# A nanobody against the transcription-repair-coupling factor

The target was a portion of the transcription-repair-coupling factor of Gammaproteobacteria, a protein that links stalled transcription to DNA repair.

Target sequence: GPHMASALVMKKGQRLSRDALRTQLDSAGYRHVDQVMEHGEYATRGALLDLFPMGSELPYRLDFFDDEIDSLRVFDVDSQRTLEEVEAINLLP

Starting nanobody: QVQLVESGGGLVQAGGSLRLSCAASGFTSPIYKMAWYRQAPGKEREWVAAINVEDGETKYADSVKGRFTISRDNAKNTVYLQMNSLKPEDTAVYYCYVLSDIDYWGQGTQVTVSA

Predicted complex (target, then binder):
Amino acid sequence: GPHMASALVMKKGQRLSRDALRTQLDSAGYRHVDQVMEHGEYATRGALLDLFPMGSELPYRLDFFDDEIDSLRVFDVDSQRTLEEVEAINLLP
Amino acid sequence: QVQLVESGGGLVQAGGSLRLSCAASGFTSPIYKMAWYRQAPGKEREWVAAINVEDGETKYADSVKGRFTISRDNAKNTVYLQMNSLKPEDTAVYYCYVLSDIDYWGQGTQVTVSA
């Protein structure tokens, strides 16, 4: 699928704090919600940040170790269940 | 309902060993990752060790590499942290962490290492 240039690429092992990511998402017009259901939303809890990137067909669950992305996984919006791991995702501006 | 029950904490002299256990129950979704975090007085909670349930890959904080070992018992759905060569700096409340449908945290178990 399409993605826009200058988007942030996020990948396993990358140093990026969850707070820094929240700031970027807020600036990009994402809505902070309790439970992610559609694109343009993100949610935080514990060590997780759930994100449905704009322009993506799939939502993602990011698990953080301190200031590092430990894993990125797809999740199912209907069940909220964590699914398979992916190597990287792109955020559109 | 999901429960995480930590045990095995206590008081030990520096150089000693402890083994922490976390019994996970009530999960209806797959477990993807199990981990230990710790929080010392006046400090932020920090990760210690993790095990990826799918492939068995383990990771450790630099401060505990070579001294701590994380392992898992699939039959009991239990994760362990073997802590050897303990130092006073390891004194903290240790929390069990499980990633499944969402993230789950235990209540914590105190570890105190005396000089």

Residues are numbered sequentially along each chain, not by an antibody scheme. The site on the target spanned several strands and their connecting loops. It combined acidic residues (Asp63, Glu68, Asp70), hydrophobic side chains (Leu48, Phe65) and arginines (Arg45, Arg61, Arg73, Arg81).

Each mutant was made from, and compared with, the best design so far, called the template. All structures and outcomes were computed predictions of the interface, untested by experiment.

## 1. K33R/I102K

In the starting nanobody, Lys33 of CDR1 formed salt bridges with target Asp63 and Asp70, while Ile102 of CDR3 lay against target Arg45. The mutant ranked worse and could not be placed reliably on the target. Arginine may have fitted the aspartates less well, or Lys102 may have been repelled by target Arg45.

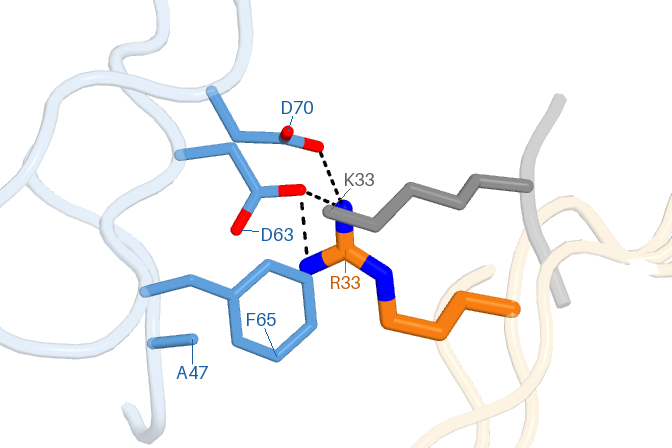
K33R near target Asp63, Phe65 and Asp70, with the old side chain gray, the new one orange and target residues blue. Each close-up shows one of several predicted models, with close polar atoms joined by dashes; some don't hold up in repeat predictions, and the text doesn't count them.

## 2. Y97I/S100R/I102V

Within CDR3, Tyr97 touched target Ala47 and hydrogen-bonded to target Asp63, Ser100 grazed target Thr82, and Ile102 met target Arg45. This combination was inferior by the score, and its binding mode was uncertain. Smaller side chains at 97 and 102 plausibly sacrificed packing, while Arg100 brought positive charge toward the target's arginines.

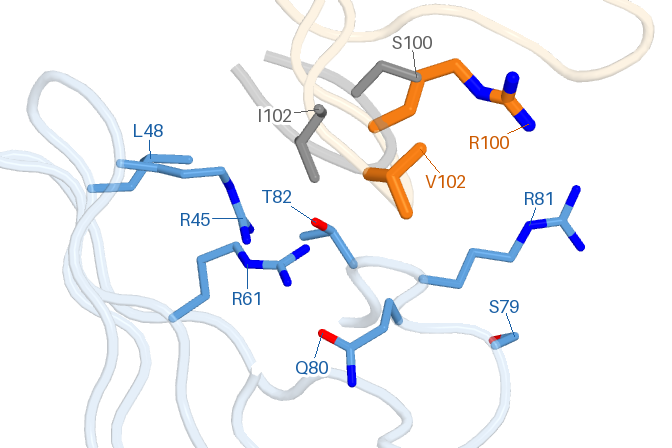
S100R and I102V near target Arg45, Arg61, Arg81 and Thr82.

## 3. S100G/D103E

Binder Ser100 only brushed target Thr82, whereas Asp103 rested on target Arg45 and Leu48 and formed a salt bridge with that arginine. The pair ranked better and became the template.

Glu103 now lay against target Gly46 and Leu48 and hydrogen-bonded to the backbone of target Ala47, while Gly100 remained marginal. Binder Asp101 gained a salt bridge to target Arg81, and Ile102 left target Arg45. Glutamate's reach, glycine's flexibility or both may have let CDR3 settle more favorably.

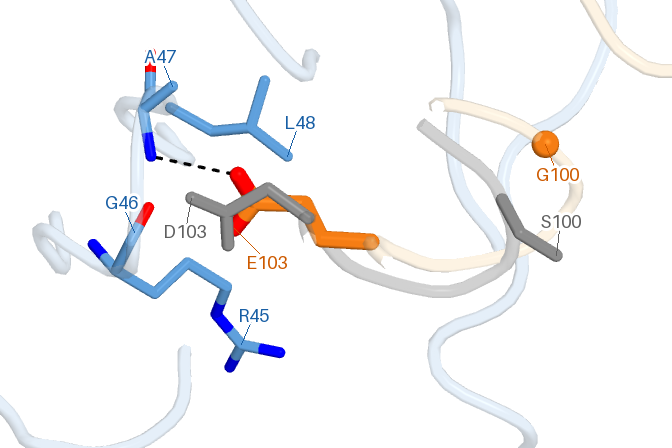
D103E and S100G, shown with target Arg45, Gly46, Ala47 and Leu48.

## 4. K59M/Y97M

Lys59 of CDR2 lay across target Phe65 and paired with target Glu68 and Asp70, while binder Tyr97 contacted target Ala47. The two methionines were expected to hurt greatly, and no dependable complex emerged. Methionine can mimic lysine's hydrocarbon stem but cannot form its salt bridges, although losing the ring at 97 may also have mattered.

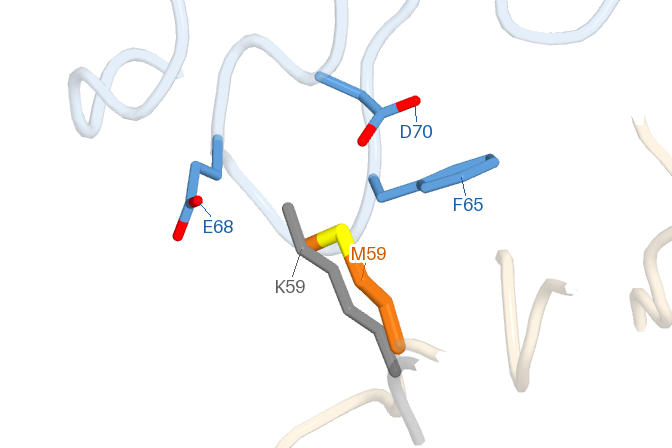
K59M beside target Phe65, Glu68 and Asp70.

## 5. S29F/E103D

Ser29 of CDR1 had no persistent contact with the target, and Glu103 engaged the target stretch from Gly46 to Leu48. The mutant ranked worse than the template.

Asp103 recovered the salt bridge to target Arg45 and still touched target Leu48, but lacked the backbone hydrogen bond. Binder Trp47 and Tyr97 also lost their packing on target Asp66 and Ala47, respectively. Since Phe29 made no lasting contact either, the shorter acid was the likelier cause.

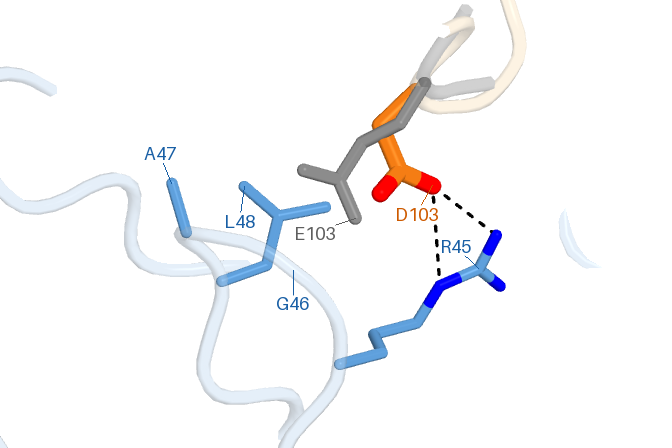
E103D alongside target Arg45 through Leu48.

## 6. K33H/K59W/E103Q

The binder's Lys33 and Lys59 together paired with target Asp63, Glu68 and Asp70, and Glu103 bonded to the backbone of target Ala47. By the score, replacing all three gave a far inferior design, with no trustworthy placement. Tryptophan is uncharged and histidine mostly so, which probably left the acidic patch without partners.

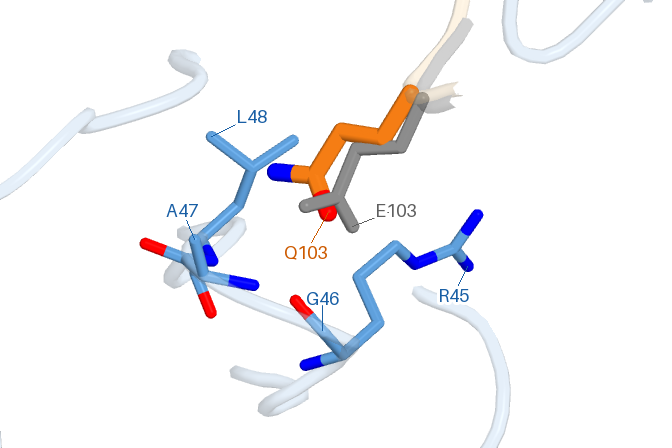
E103Q near target Arg45 through Leu48, with the mutant laid onto the template's pose.

## 7. Y32L/K33R/E103V

Tyr32 of CDR1 leaned on target Arg73 and Thr82, Lys33 bridged target Asp63 and Asp70, and Glu103 reached the target backbone at Ala47. This mutant ranked far worse, and its orientation was unresolved. Valine's side chain cannot hydrogen-bond and leucine lacks a flat ring. K33R had again appeared in a losing mutant, though never alone.

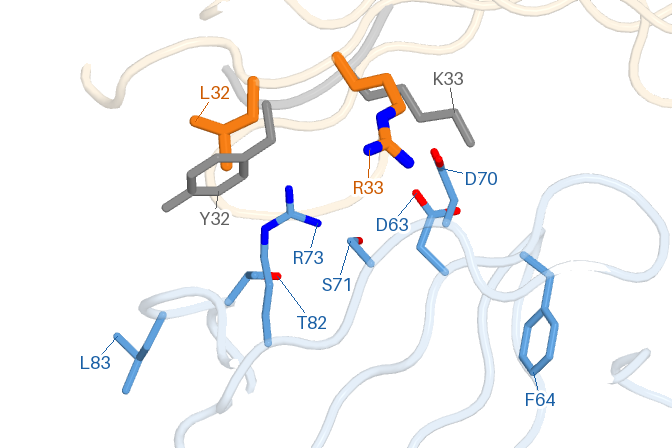
K33R and Y32L superimposed on the template's pose, near target Asp63, Asp70, Arg73 and Thr82.

## 8. K59R/G100N

Binder Lys59 contacted target Phe65, Glu68 and Asp70, while Gly100 scarcely reached target Thr82. Together the changes were expected to hurt severely. No reliable structure was available to explain why. Arginine preserved the charge, so one possibility was that CDR3 depended on the backbone freedom of glycine.

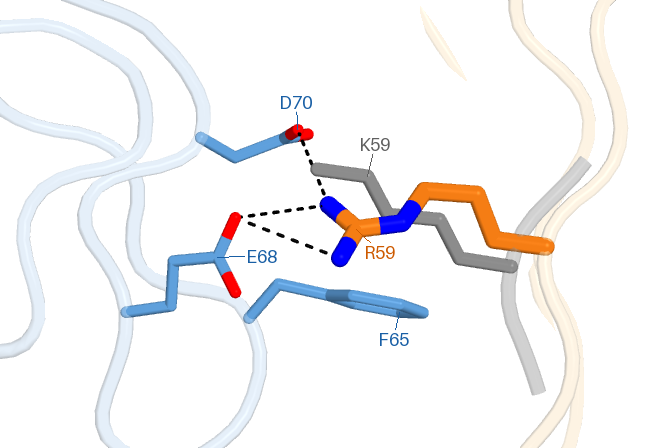
K59R with target Phe65, Glu68 and Asp70.

## 9. D55R/K59R/L99Y

Asp55 of CDR2 had no stable partner, Lys59 spanned target Phe65, Glu68 and Asp70, and Leu99 of CDR3 sat on target Leu48 and Asp63. The mutant was far superior by the score, and all three changes were carried forward.

Arg55 formed a salt bridge with target Asp70, despite lying near the like charge of target Lys12. Arg59 retained target Phe65 and Glu68, and Tyr99 extended leucine's contacts to target Arg61. Binder Asn52 gained packing on target Phe65 and a hydrogen bond to target Asp70. Meanwhile, Lys33 exchanged its bridge to that aspartate for a bond to the backbone of target Phe64, and binder Trp47 left target Phe65.

Charge reversal beside the acidic patch and a broader ring at 99 were both plausible contributors. The result also showed that Arg59 was acceptable in this company.

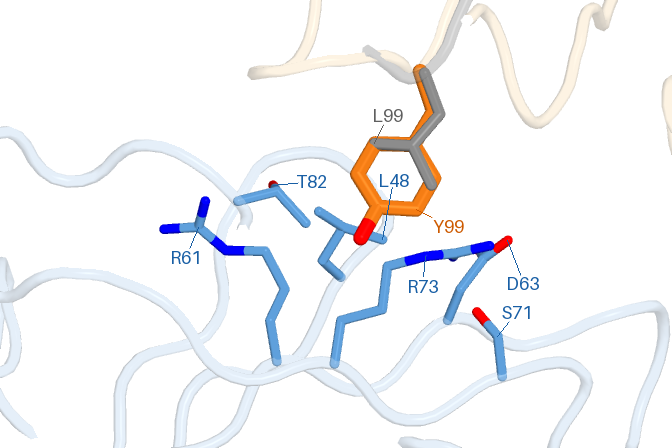
L99Y among target Leu48, Arg61, Asp63, Arg73 and Thr82.

## 10. R55K/R59N/G100L

In the new template, Arg55 paired with target Asp70, Arg59 engaged target Phe65 and Glu68, and Gly100 skimmed target Thr82. The resulting design ranked far worse and lacked a credible docking geometry. Asparagine was probably a poor substitute for a long cation, and leucine may have crowded or stiffened CDR3.

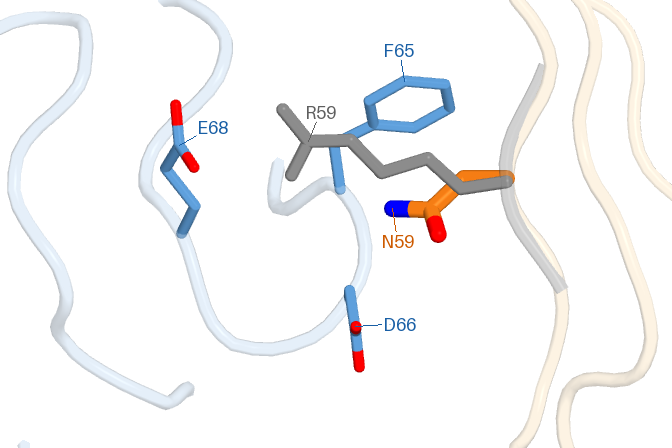
R59N near target Phe65, Asp66 and Glu68, with the mutant overlaid on the template's pose.

## 11. N52D/E103D

Asn52 of CDR2 touched target Phe65 and hydrogen-bonded to target Asp70, while Glu103 bonded to the target backbone at Gly46 and Ala47. The double aspartate mutant was far inferior by the score.

Asp52 made no sustained contact, and binder Arg55 lost its bridge to target Asp70. Asp103 rested on target Arg45 and Leu48 without the backbone bonds. Turning a hydrogen-bond donor into an acid beside another acid likely disturbed CDR2, adding to the cost of a shorter reach at 103.

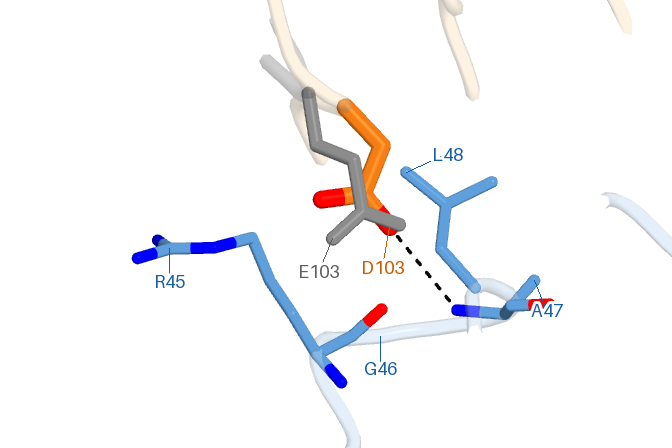
E103D next to target Arg45, Gly46, Ala47 and Leu48.

## 12. I51V/N52Y/E103Y

Binder Ile51 lay at the fringe of target Phe65, Asn52 contacted that ring and target Asp70, and Glu103 held the target's Gly46–Ala47 backbone. These changes were expected to hurt substantially, and the complex could not be modelled with confidence. Bulky rings at two hydrogen-bonding positions seemed a likelier cause than the modest trimming at 51.

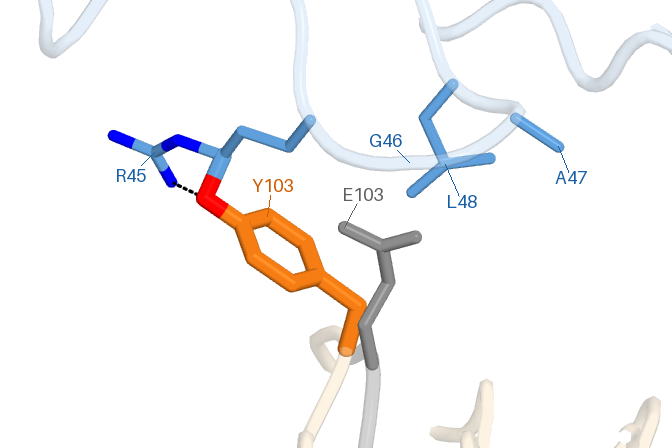
E103Y by the target segment from Arg45 to Leu48.

## 13. K33Y/I51V

Binder Lys33 formed a salt bridge with target Asp63 and a hydrogen bond to the backbone of target Phe64, while Ile51 hardly met target Phe65. The mutant ranked far worse, with no well-defined position on the target. Loss of the lysine was the simplest explanation, since every mutant replacing it had fared poorly, but I51V could not be excluded.

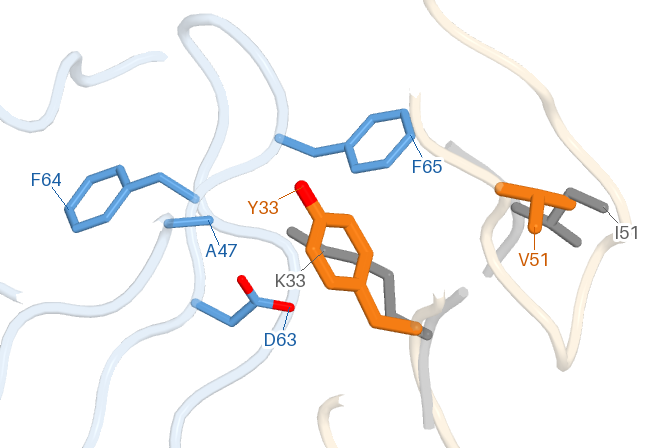
K33Y and I51V near target Asp63, Phe64 and Phe65.

## 14. Y32H/G100N

Binder Tyr32 lay against target Arg73, and Gly100 made glancing contact with target Thr82. By the score, the mutant was inferior to the template.

His32 kept the packing and added a hydrogen bond to target Arg73, Asn100 stayed peripheral, and binder Tyr99 gained a bond to target Thr82. These contacts did not explain the decline. Possible costs were the loss of glycine and a new approach of binder Glu57 to the like-charged target Asp70.

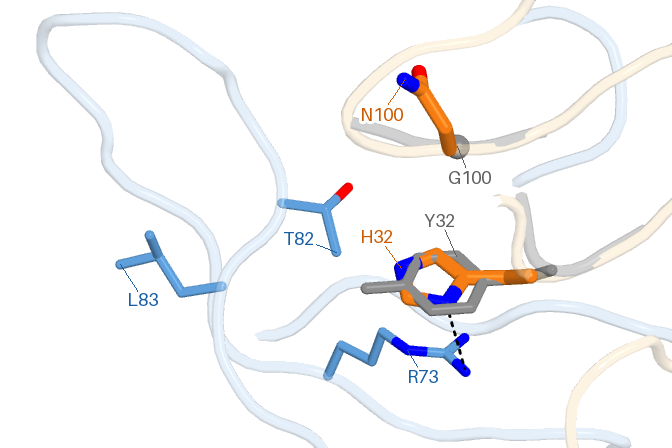
Y32H and G100N with target Arg73, Thr82 and Leu83.

## 15. Y97W/I102L

In CDR3, Tyr97 touched target Ala47 and Ile102 rested on target Arg81. The changes were expected to help, and the mutant became the template.

Trp97 covered target Gly46, Ala47 and Leu48, while Leu102 reached target Gln80 as well as Arg81. Framework Tyr37 gained a hydrogen bond to the backbone of target Ala47 as binder Glu103 lost its own. Binder Tyr99 bonded to target Arg73, and Lys33 traded the backbone of target Phe64 for a renewed bridge to target Asp70. Broader packing probably accounted for the gain, though neither change was tested alone.

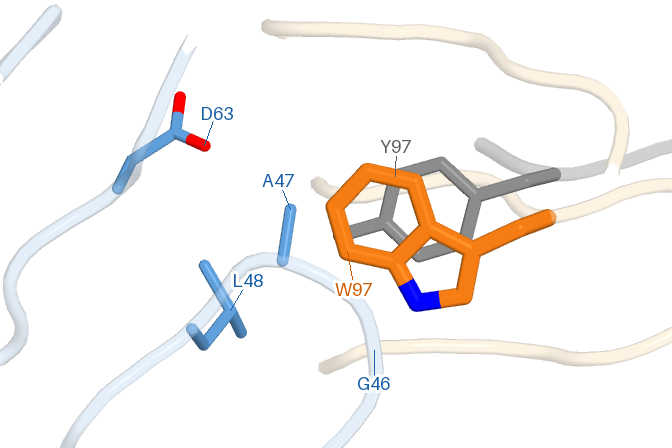
Y97W beside target Gly46, Ala47, Leu48 and Asp63.

## 16. R59Y/E103Y

Binder Arg59 lay on target Phe65 and paired with target Glu68, while Glu103 now formed a salt bridge with target Arg45. With tyrosine at both positions, the design ranked far worse.

Tyr59 still met target Phe65, and Tyr103 spread over target Arg45, Leu48 and Arg61, but both salt bridges were gone. Binder Ala50 and Asn52 also lost contact with target Phe65. New contacts, including a bridge from binder Glu54 to target Arg73, apparently did not compensate.

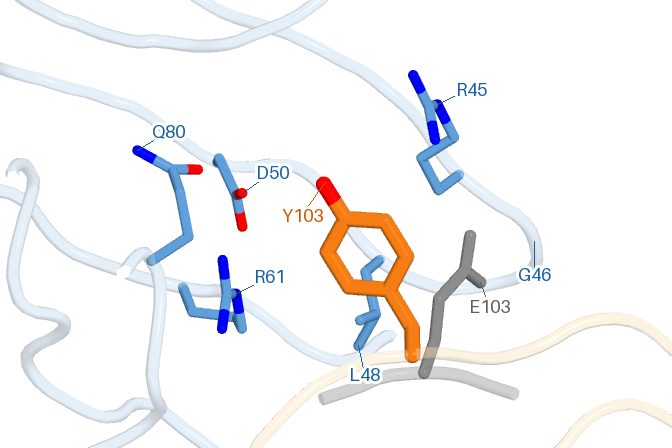
E103Y among target Arg45, Leu48 and Arg61.

## What the target wants from a binder

The best design was mutant 15, which carried D55R/K59R/Y97W/L99Y/S100G/I102L/D103E. It ranked far better than the starting nanobody, and its interface was predicted with confidence.

Final sequence: QVQLVESGGGLVQAGGSLRLSCAASGFTSPIYKMAWYRQAPGKEREWVAAINVERGETRYADSVKGRFTISRDNAKNTVYLQMNSLKPEDTAVYYCWVYGDLEYWGQGTQVTVSA

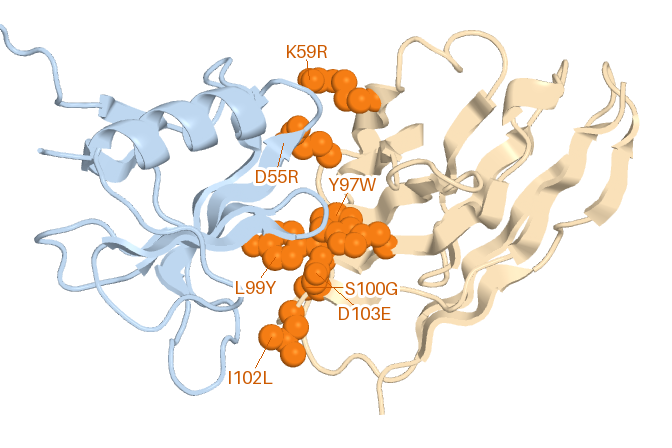
The whole final complex, with the target pale blue, the binder pale orange and side chains that differ from the start as orange spheres.

The predictions favored long, positive side chains facing the target's acidic patch: binder Lys33 for target Asp63 and Asp70, Arg55 for target Asp70, and Arg59 for target Glu68. Neutral Asn52 added a hydrogen bond there and joined binder Ala50, Glu57 and Arg59 around target Phe65.

In CDR3, they favored large aromatics at 97 and 99 around target Leu48, glycine at 100 with the backbone of 100 and 101 bonded to target Thr82, and leucine at 102 against target Gln80 and Arg81. Glutamate was preferred at 103, where it could reach either target Arg45 or the neighboring backbone. In CDR1, Tyr32 supplied a ring against target Arg73.

The predictions disfavored mutants that replaced binder Lys33, removed the charge at 59, put an acid or a bulky ring at 52, enlarged Gly100, or shortened or neutralized Glu103. Because changes always came in groups, these preferences are inferences from combinations, and the share of each residue remained uncertain.